Designing a nanobody against a Telluria group DUF3757 protein

The site on this DUF3757 domain-containing protein from the Telluria group posed a mixed chemical problem. Its loops and a short helix offered acidic side chains and backbone groups close to greasy leucines, while its strands carried methionine and aromatic rings. A binder had to cover the nonpolar surfaces without leaving the polar groups beside them unpaired.

The target sequence: MKLLPPTLCAATMALFQSMAGAAAVVPECPKSIQEKSIQILDAPSSWAAFVGSPLYLHGAAPMSGPPEQLGELADFKQKRGKNTWTSTYQLDGKFPEGKWLACTYGESDQVTLSQRLDDSIQVCTFTYRKGTHVGQNDIAIRCQ

The starting nanobody: EVQLVESGGGLVQAGGSLRLSCVASGIILGDHGNAWYRQPPGNERDWVATILGDRTNYADSVKGRFTVSRDNAKNTLYLQMNSLEPEDTATYYCWDRHHQIWGQGTLVTVSS

A model of the two together, with the target as the first chain:
Amino acid sequence: MKLLPPTLCAATMALFQSMAGAAAVVPECPKSIQEKSIQILDAPSSWAAFVGSPLYLHGAAPMSGPPEQLGELADFKQKRGKNTWTSTYQLDGKFPEGKWLACTYGESDQVTLSQRLDDSIQVCTFTYRKGTHVGQNDIAIRCQ
Amino acid sequence: EVQLVESGGGLVQAGGSLRLSCVASGIILGDHGNAWYRQPPGNERDWVATILGDRTNYADSVKGRFTVSRDNAKNTLYLQMNSLEPEDTATYYCWDRHHQIWGQGTLVTVSS
């Protein structure tokens, strides 16, 4: 009885936590790739390479399979506000090579970081706001 | 001002060909990711083709019939559509992923 109300709340919280935990594996794109993490492996003969600044996050989207396969998704909707904009993707179809997050960096999206998403994710929303560097966006990702 | 403008749509008989163009202004397409999508009448939007650098990929329904390409000197994305079928009837849209903008669309009607 005295444990029942706290236990019921705890059990309810645990059930909500379990459901939220299953939907809460939400990756975030790194905000930048620091210049010290960038290596030019095959600089032209007699030339020395130097990377002088970070690459800042510009875009993010889910993909069908690894991003280099260019498996673009069609089932998304955009919404533009004054200072923010969103893209919402439905991920409930078949993904034979998995669902992947692609995060793109640089003013020309020269570099992509990617990782495989949990197969149970059914929808992701990407909320954009302009960042402080040229071409940089702050991107919040919510999946469920 | 940044915009994408599609052209080249029209009425064509089944088995025919069309080339769609998407001219960009206010941005440079460069080697960024660009794509063609289409929306059949009364249906949801479908992905058609993507180009990123010199790599391309296509929806299964158009492989072997459609070719995406880009001419950077003209800042233009192309979609060559061969062996057109009535099921290819749709409004075709150009998409620039980097700037997250759509063109206005160009209608392609394939008659049997």
């Amino acid at each position: 009885m005295k444990l029942l109300p706290p236990t019921l709340c705890a059990a309810t919280m645990a059930l909500f936590q379990s459901m939220a935990g299953a939907a809460a594996v939400v990756p975030e794109c790194p905000k930048s790739i620091q210049e010290k993490s960038i290596q030019i492996l095959d600089a032209p003969s007699s030339w020395a390479a130097f990377v002088g600044s970070p690459l800042y996050l510009h875009g993010a989207a889910p993909m069908s399979g690894p991003p280099e396969q260019l498996g673009e998704l069609a089932d998304f909707k955009q919404k533009r506000g004054k200072n923010t904009w969103t893209s919402t993707y439905q991920l409930d179809g078949k993904f034979p090579e998995g669902k992947w997050l692609a995060c793109t960096y640089g003013e020309s999206d020269q570099v992509t970081l990617s990782q495989r998403l949990d197969d149970s994710i059914q929808v992701c929303t990407f909320t954009y706001r302009k960042g402080t560097h040229v071409g940089q966006n702050d991107i919040a990702i919510r999946c469920q | 001002e940044v915009q994408l403008v599609e052209s080249g749509g029209g009425l064509v008989q089944a088995g025919g060909s069309l080339r769609l163009s998407c001219v960009a202004s206010g941005i440079i397409l460069g080697d960024h990711g660009n794509a063609w999508y289409r929306q059949p009448p009364g249906n949801e939007r479908d992905w058609v083709a993507t180009i990123l650098g010199d790599r391309t990929n296509y929806a299964d329904s158009v492989k072997g019939r459609f070719t995406v390409s880009r001419d950077n000197a003209k800042n233009t994305l192309y979609l060559q559509m061969n062996s057109l079928e009535p099921e290819d009837t749709a409004t075709y849209y150009c998409w620039d992923r980097h700037h997250q903008i759509w063109g206005q669309g160009t209608l392609v009607t394939v008659s049997s």

All structures and effects on binding were computed, not measured. Numbering runs sequentially along each chain, not by an antibody scheme, and every edit was made in the nanobody.

The first mutant combined threonine 50 to serine, arginine 55 to asparagine and arginine 97 to lysine, and ranked far worse than the start. Thr50 had rested against target Leu70 and Glu72, Arg55 had hydrogen-bonded to the backbone of target Glu68, and Arg97 had formed a salt bridge with target Glu72. The mutant could not be placed reliably, and no single edit could be blamed.

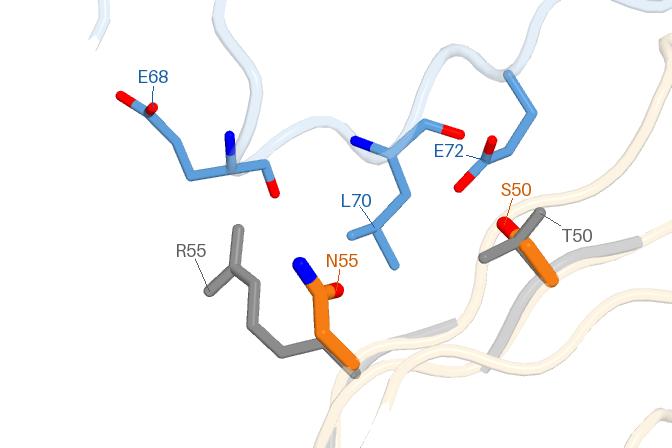
Threonine 50 to serine and arginine 55 to asparagine are overlaid on the earlier pose, with old side chains gray, new ones orange, and target Glu68, Leu70 and Glu72 blue. Each close-up shows one of several predicted models, with close polar atoms joined by dashes; the discussion ignores those that don't recur across predictions.

Histidine 32 to glycine, in CDR1, was expected to reduce affinity greatly. His32 had leaned on target Ser108, and no dependable pose emerged without it. Glycine removed that contact and may also have loosened the loop.

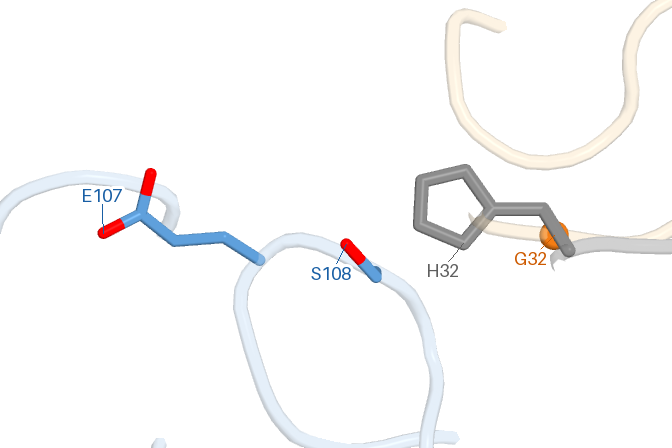
Histidine 32 to glycine is shown with target Glu107 and Ser108.

For asparagine 57 to leucine, in CDR2, the predicted effect was strongly negative. Asn57 had touched target Leu70 and hydrogen-bonded to the backbone of target Gln69. A leucine side chain cannot make that bond, which may explain why the mutant's placement was uncertain.

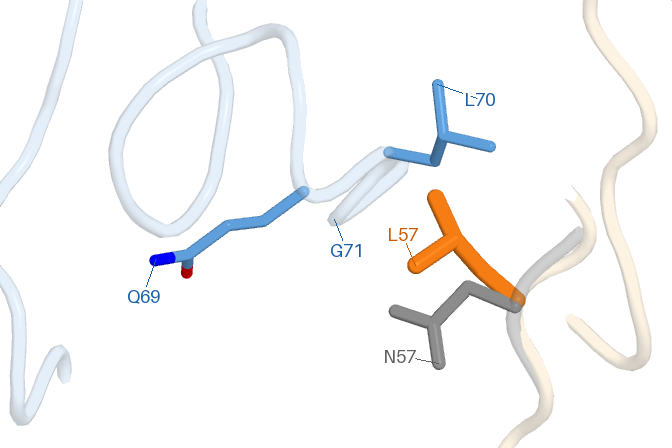
Asparagine 57 to leucine is overlaid on the earlier pose, beside target Gln69 and Leu70.

Isoleucine 101 to proline, in CDR3, ranked far worse. Ile101 had no lasting target contact and the mutant had no reliable pose, so contacts gave no explanation. Proline may have distorted the backbone between the binder's contacting residues Gln100 and Trp102.

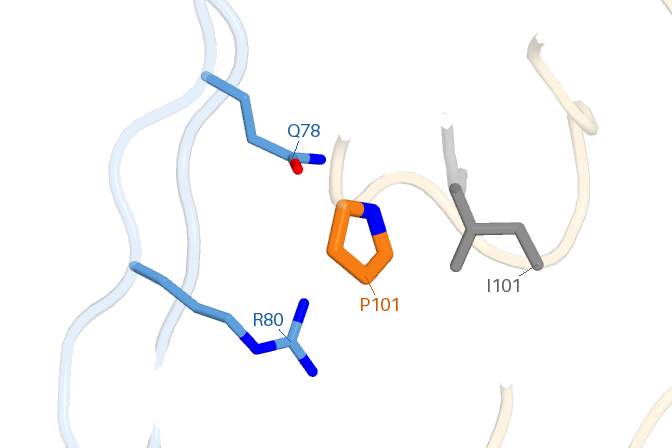
Isoleucine 101 to proline appears with target Gln78 and Arg80.

The glutamine 100 to lysine mutant was expected to be a much weaker binder. Gln100 had hydrogen-bonded to target Trp85 and Tyr128 and, through its backbone, to target Arg80. No trustworthy complex emerged, perhaps because lysine's charged amine cannot both donate and accept hydrogen bonds as an amide does.

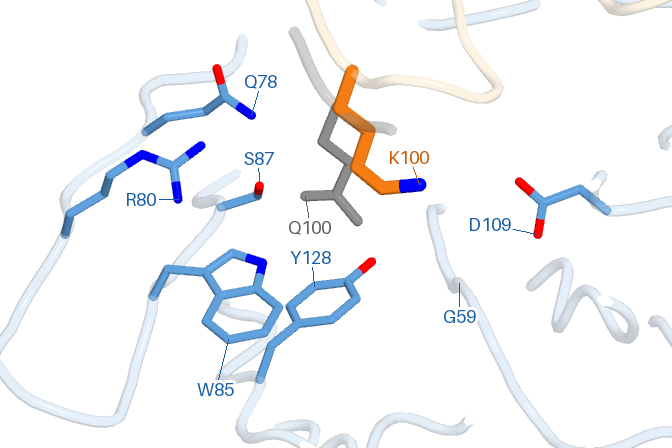
Glutamine 100 to lysine is shown among target Arg80, Trp85 and Tyr128.

Threonine 56 to tryptophan, in CDR2, ranked worse. Both side chains only grazed target Leu70, so the larger ring gained nothing, and the contacts did not explain the decline.

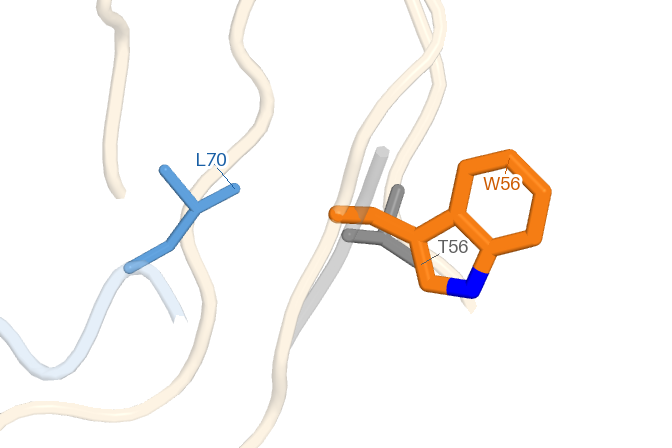
Threonine 56 to tryptophan appears beside target Leu70.

Histidine 99 to asparagine, in CDR3, was expected to enhance affinity, and this mutant became the working design. His99 had only brushed target Arg80 and Asn99 made no persistent contact, leaving the gain unexplained.

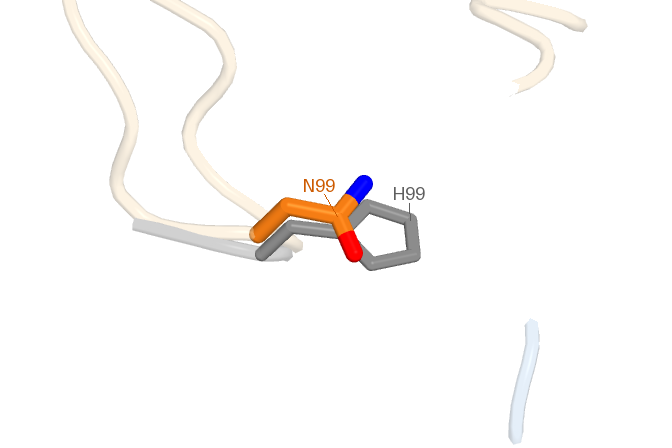
Histidine 99 to asparagine is shown with no target residue near enough to draw.

Arginine 97 to lysine, in CDR3, ranked about level with the working design and was not kept. Lysine preserved the salt bridge to target Glu72, suggesting that either positive side chain would serve.

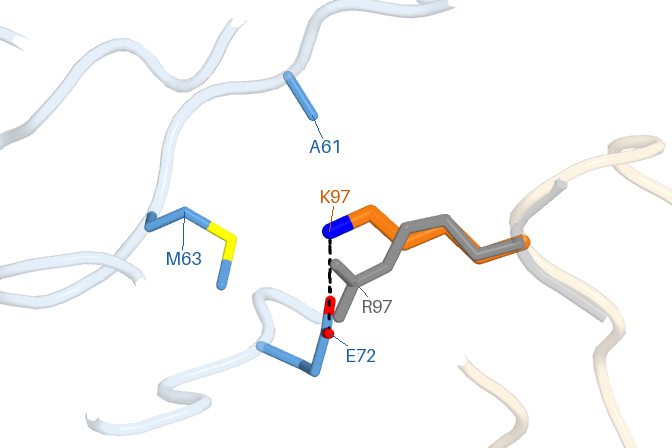
Arginine 97 to lysine appears with target Ala61, Met63 and Glu72.

Glutamine 100 to alanine had a strongly negative predicted effect. The backbone of Ala100 bonded to target Arg80, but the hydrogen bonds to target Trp85 and Tyr128 vanished, as did packing against the tyrosine. Together with the lysine result, this pointed to a need for the amide.

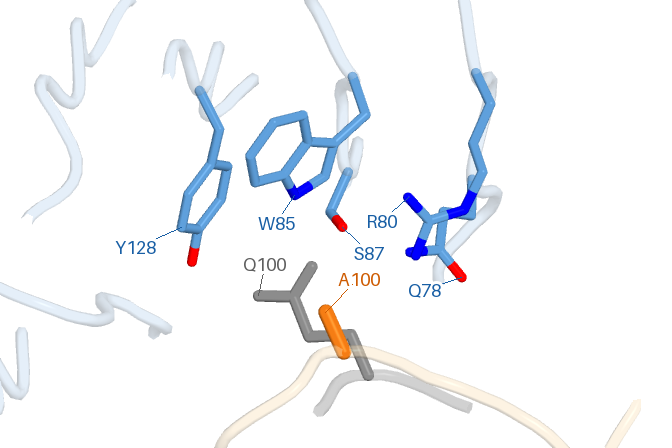
Glutamine 100 to alanine is drawn with target Arg80, Trp85 and Tyr128.

Arginine 55 to leucine, in CDR2, was expected to reduce affinity. Arginine had lain against target Glu68 and bonded to its backbone, whereas leucine merely skimmed target Glu68 and Leu70. The position seemed to need a long hydrogen-bond donor.

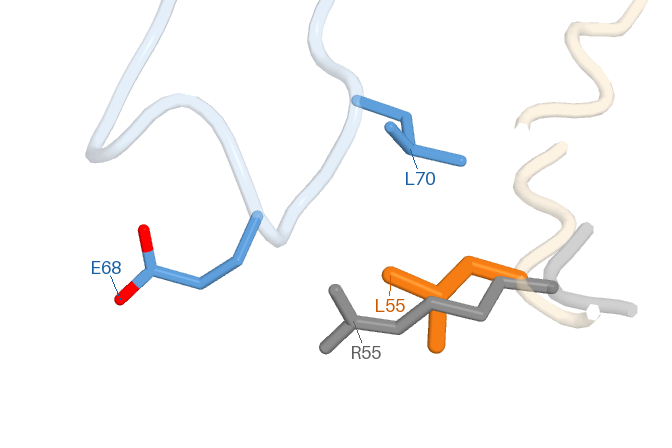
Arginine 55 to leucine is shown beside target Glu68 and Leu70.

The glycine 33 to tryptophan mutant was expected to be a much stronger binder and became the working design. This CDR1 glycine had made no steady contact. Trp33 settled against target Met63, Pro67, Leu70, Glu72 and Asp109, and its backbone hydrogen-bonded to that aspartate. The binder's His32 also gained a bond to the backbone of target Glu107, while its Arg55 stopped packing against target Glu68. The indole probably covered a partly greasy patch that glycine had left open.

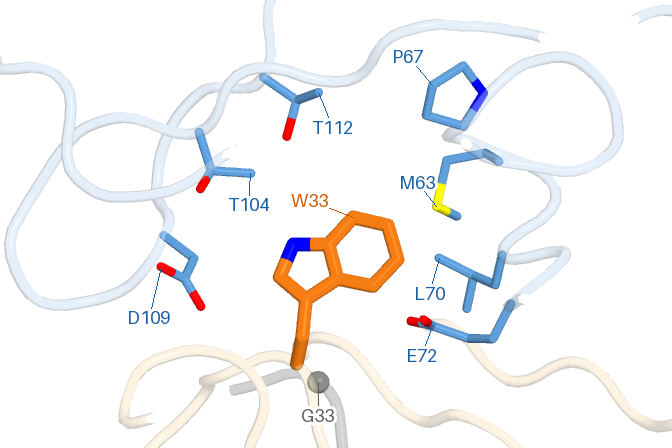
Glycine 33 to tryptophan appears among target Met63, Pro67, Leu70, Glu72 and Asp109.

Arginine 55 to proline ranked far worse. The mutant had no convincing pose. Proline could not donate arginine's hydrogen bond to the backbone of target Glu68, and may also have bent CDR2.

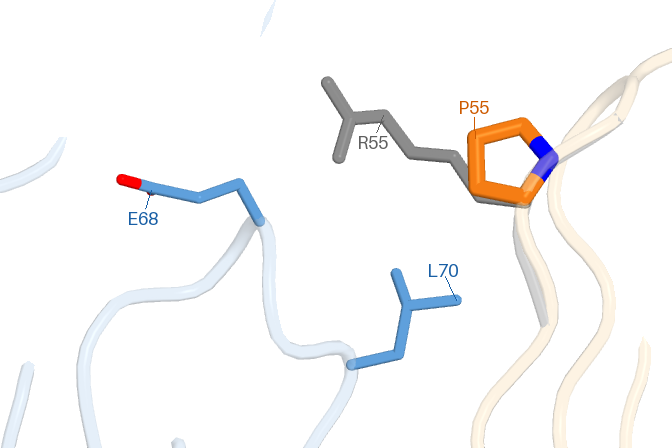
Arginine 55 to proline is overlaid on the earlier pose, near target Glu68 and Leu70.

Histidine 32 to tyrosine was expected to reduce affinity sharply. Tyrosine rested on target Ser108 and Gln110 but lost the bond to the backbone of target Glu107. The binder's Trp33, Arg45 and Asn57 also lost contacts, suggesting that the larger ring shifted the interface.

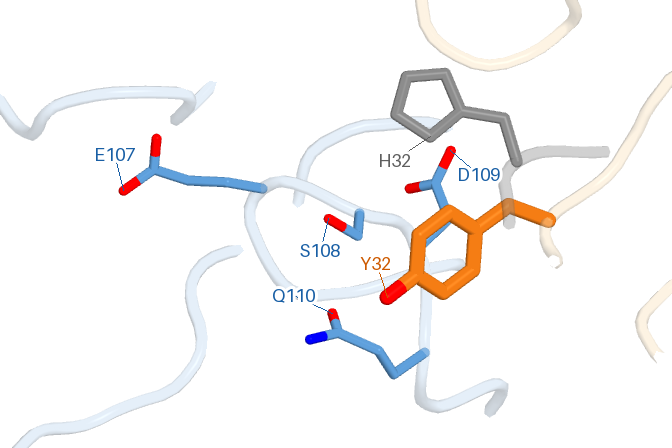
Histidine 32 to tyrosine is drawn with target Glu107, Ser108 and Gln110.

The predicted effect of threonine 50 to glutamine, in CDR2, was strongly negative. Thr50 had fitted against target Leu70 and Glu72. The mutant could not be positioned with confidence, possibly because the longer side chain lacked room.

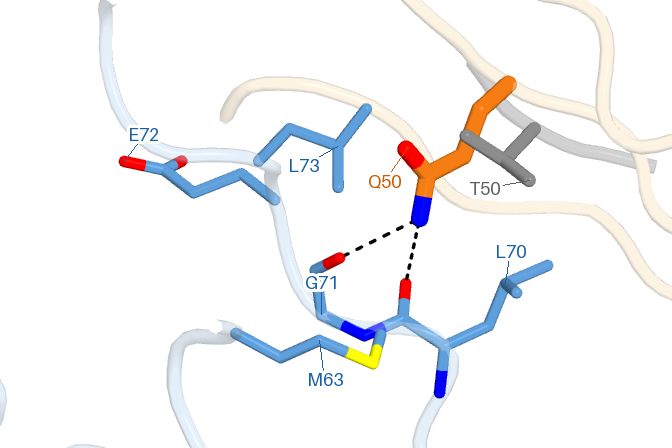
Threonine 50 to glutamine appears with target Met63, Leu70 and Glu72.

Histidine 32 to arginine, asparagine 34 to alanine and asparagine 99 to leucine together had a positive predicted effect, and all entered the working design. Arg32 kept histidine's contacts with target Glu107 and Ser108. Position 34 had no regular contact before or after, and Leu99 grazed target His58 as well as Arg80. The binder's Trp33 gained a hydrogen bond to target Glu72 but stopped packing against it and target Pro67, while binder Asn57 lost its contact with target Leu70. No edit could be credited alone.

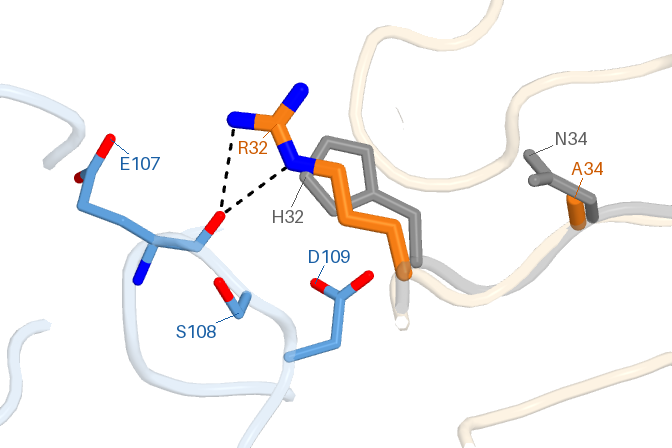
Histidine 32 to arginine and asparagine 34 to alanine are shown with target Glu107, Ser108 and Asp109.

Arginine 32 to tyrosine ranked far worse. Tyrosine hydrogen-bonded to target Ser108 but again missed the backbone of target Glu107, which the binder's His98 picked up. Binder Trp33 regained packing against target Pro67 and Glu72 but lost its hold on target Asp109. Both tyrosine mutants thus seemed to unsettle the neighbouring tryptophan.

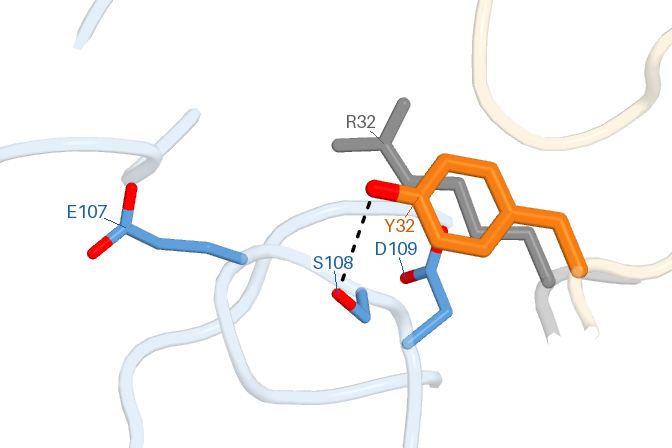
Arginine 32 to tyrosine appears beside target Glu107, Ser108 and Asp109.

With threonine 50 to phenylalanine, the nanobody was expected to be a far weaker binder. Threonine's fit against target Leu70 and Glu72 gave way to an uncertain pose. As with glutamine, crowding was a plausible cause.

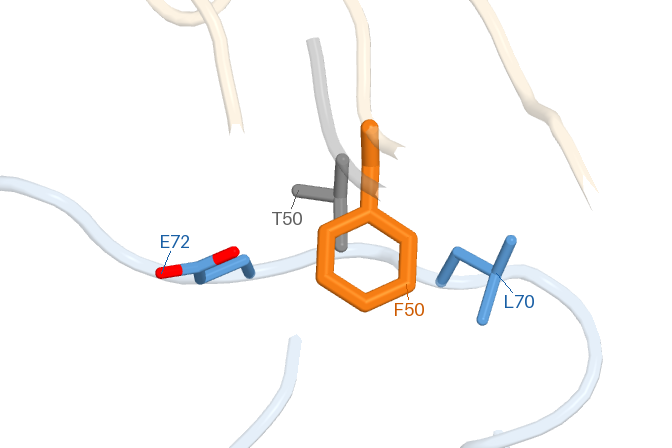
Threonine 50 to phenylalanine is drawn with target Leu70 and Glu72.

Asparagine 57 to aspartate was expected to reduce affinity greatly. No reliable complex was found, despite the similar shape. Like leucine, aspartate lacks a side-chain donor for the backbone of target Gln69, and its charge may also have been unwelcome near target Glu68 and Glu72.

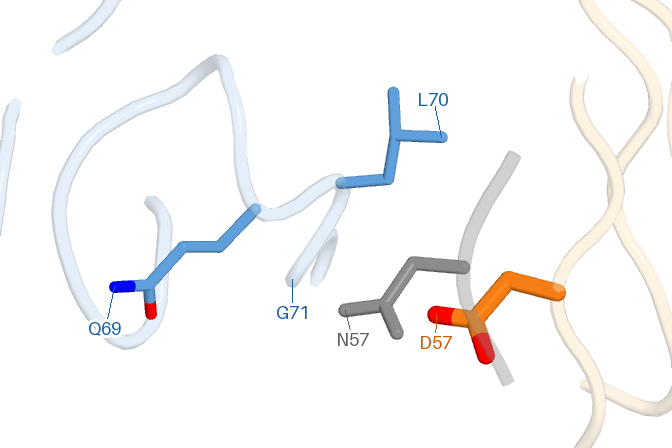
Asparagine 57 to aspartate is shown near target Gln69, Leu70 and Gly71.

The best design overall carried histidine 32 to arginine, glycine 33 to tryptophan, asparagine 34 to alanine and histidine 99 to leucine. It ranked far better than the start, and its interface was predicted with confidence.

Its sequence: EVQLVESGGGLVQAGGSLRLSCVASGIILGDRWAAWYRQPPGNERDWVATILGDRTNYADSVKGRFTVSRDNAKNTLYLQMNSLEPEDTATYYCWDRHLQIWGQGTLVTVSS

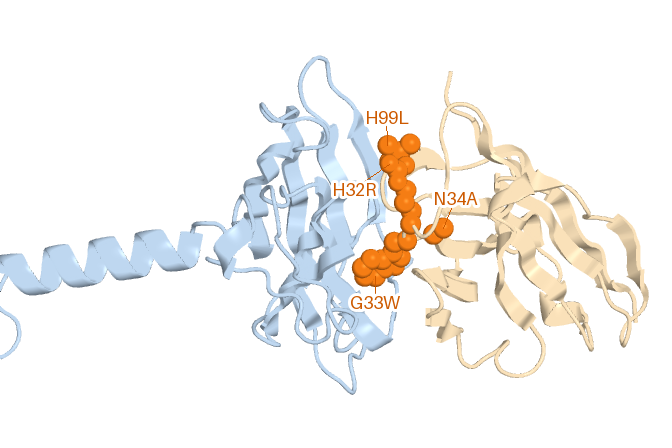
The whole final complex shows the target in pale blue, the binder in pale orange and the changed side chains as orange spheres.

The predictions favored tryptophan at binder position 33, covering target Met63 and Leu70 while bonding to target Glu72 and Asp109. They also favored hydrogen-bond donors facing the target's backbone: arginine or histidine at 32 for target Glu107, arginine at 55 for target Glu68, and asparagine at 57 for target Gln69. Binder position 100 suited glutamine, which paired with target Trp85 and Tyr128. Position 50 suited compact threonine, and position 97 accepted arginine or lysine opposite target Glu72. Position 99 had room for change despite little contact.

Unedited binder residues completed the modelled interface, though their importance went untested. Tyr37 and Arg45 bonded to the target's backbone, Trp47 and Leu52 lay against target Glu72 and Leu70 respectively, Trp95 and Trp102 met target Phe76 and Gln78, and His98 engaged target His58 and Asp109.

In the binder, the predictions disfavored glycine or tyrosine at 32, larger side chains at 50, leucine at 55, tryptophan at 56, proline at 55 or 101, and loss of the amide at 57 or 100.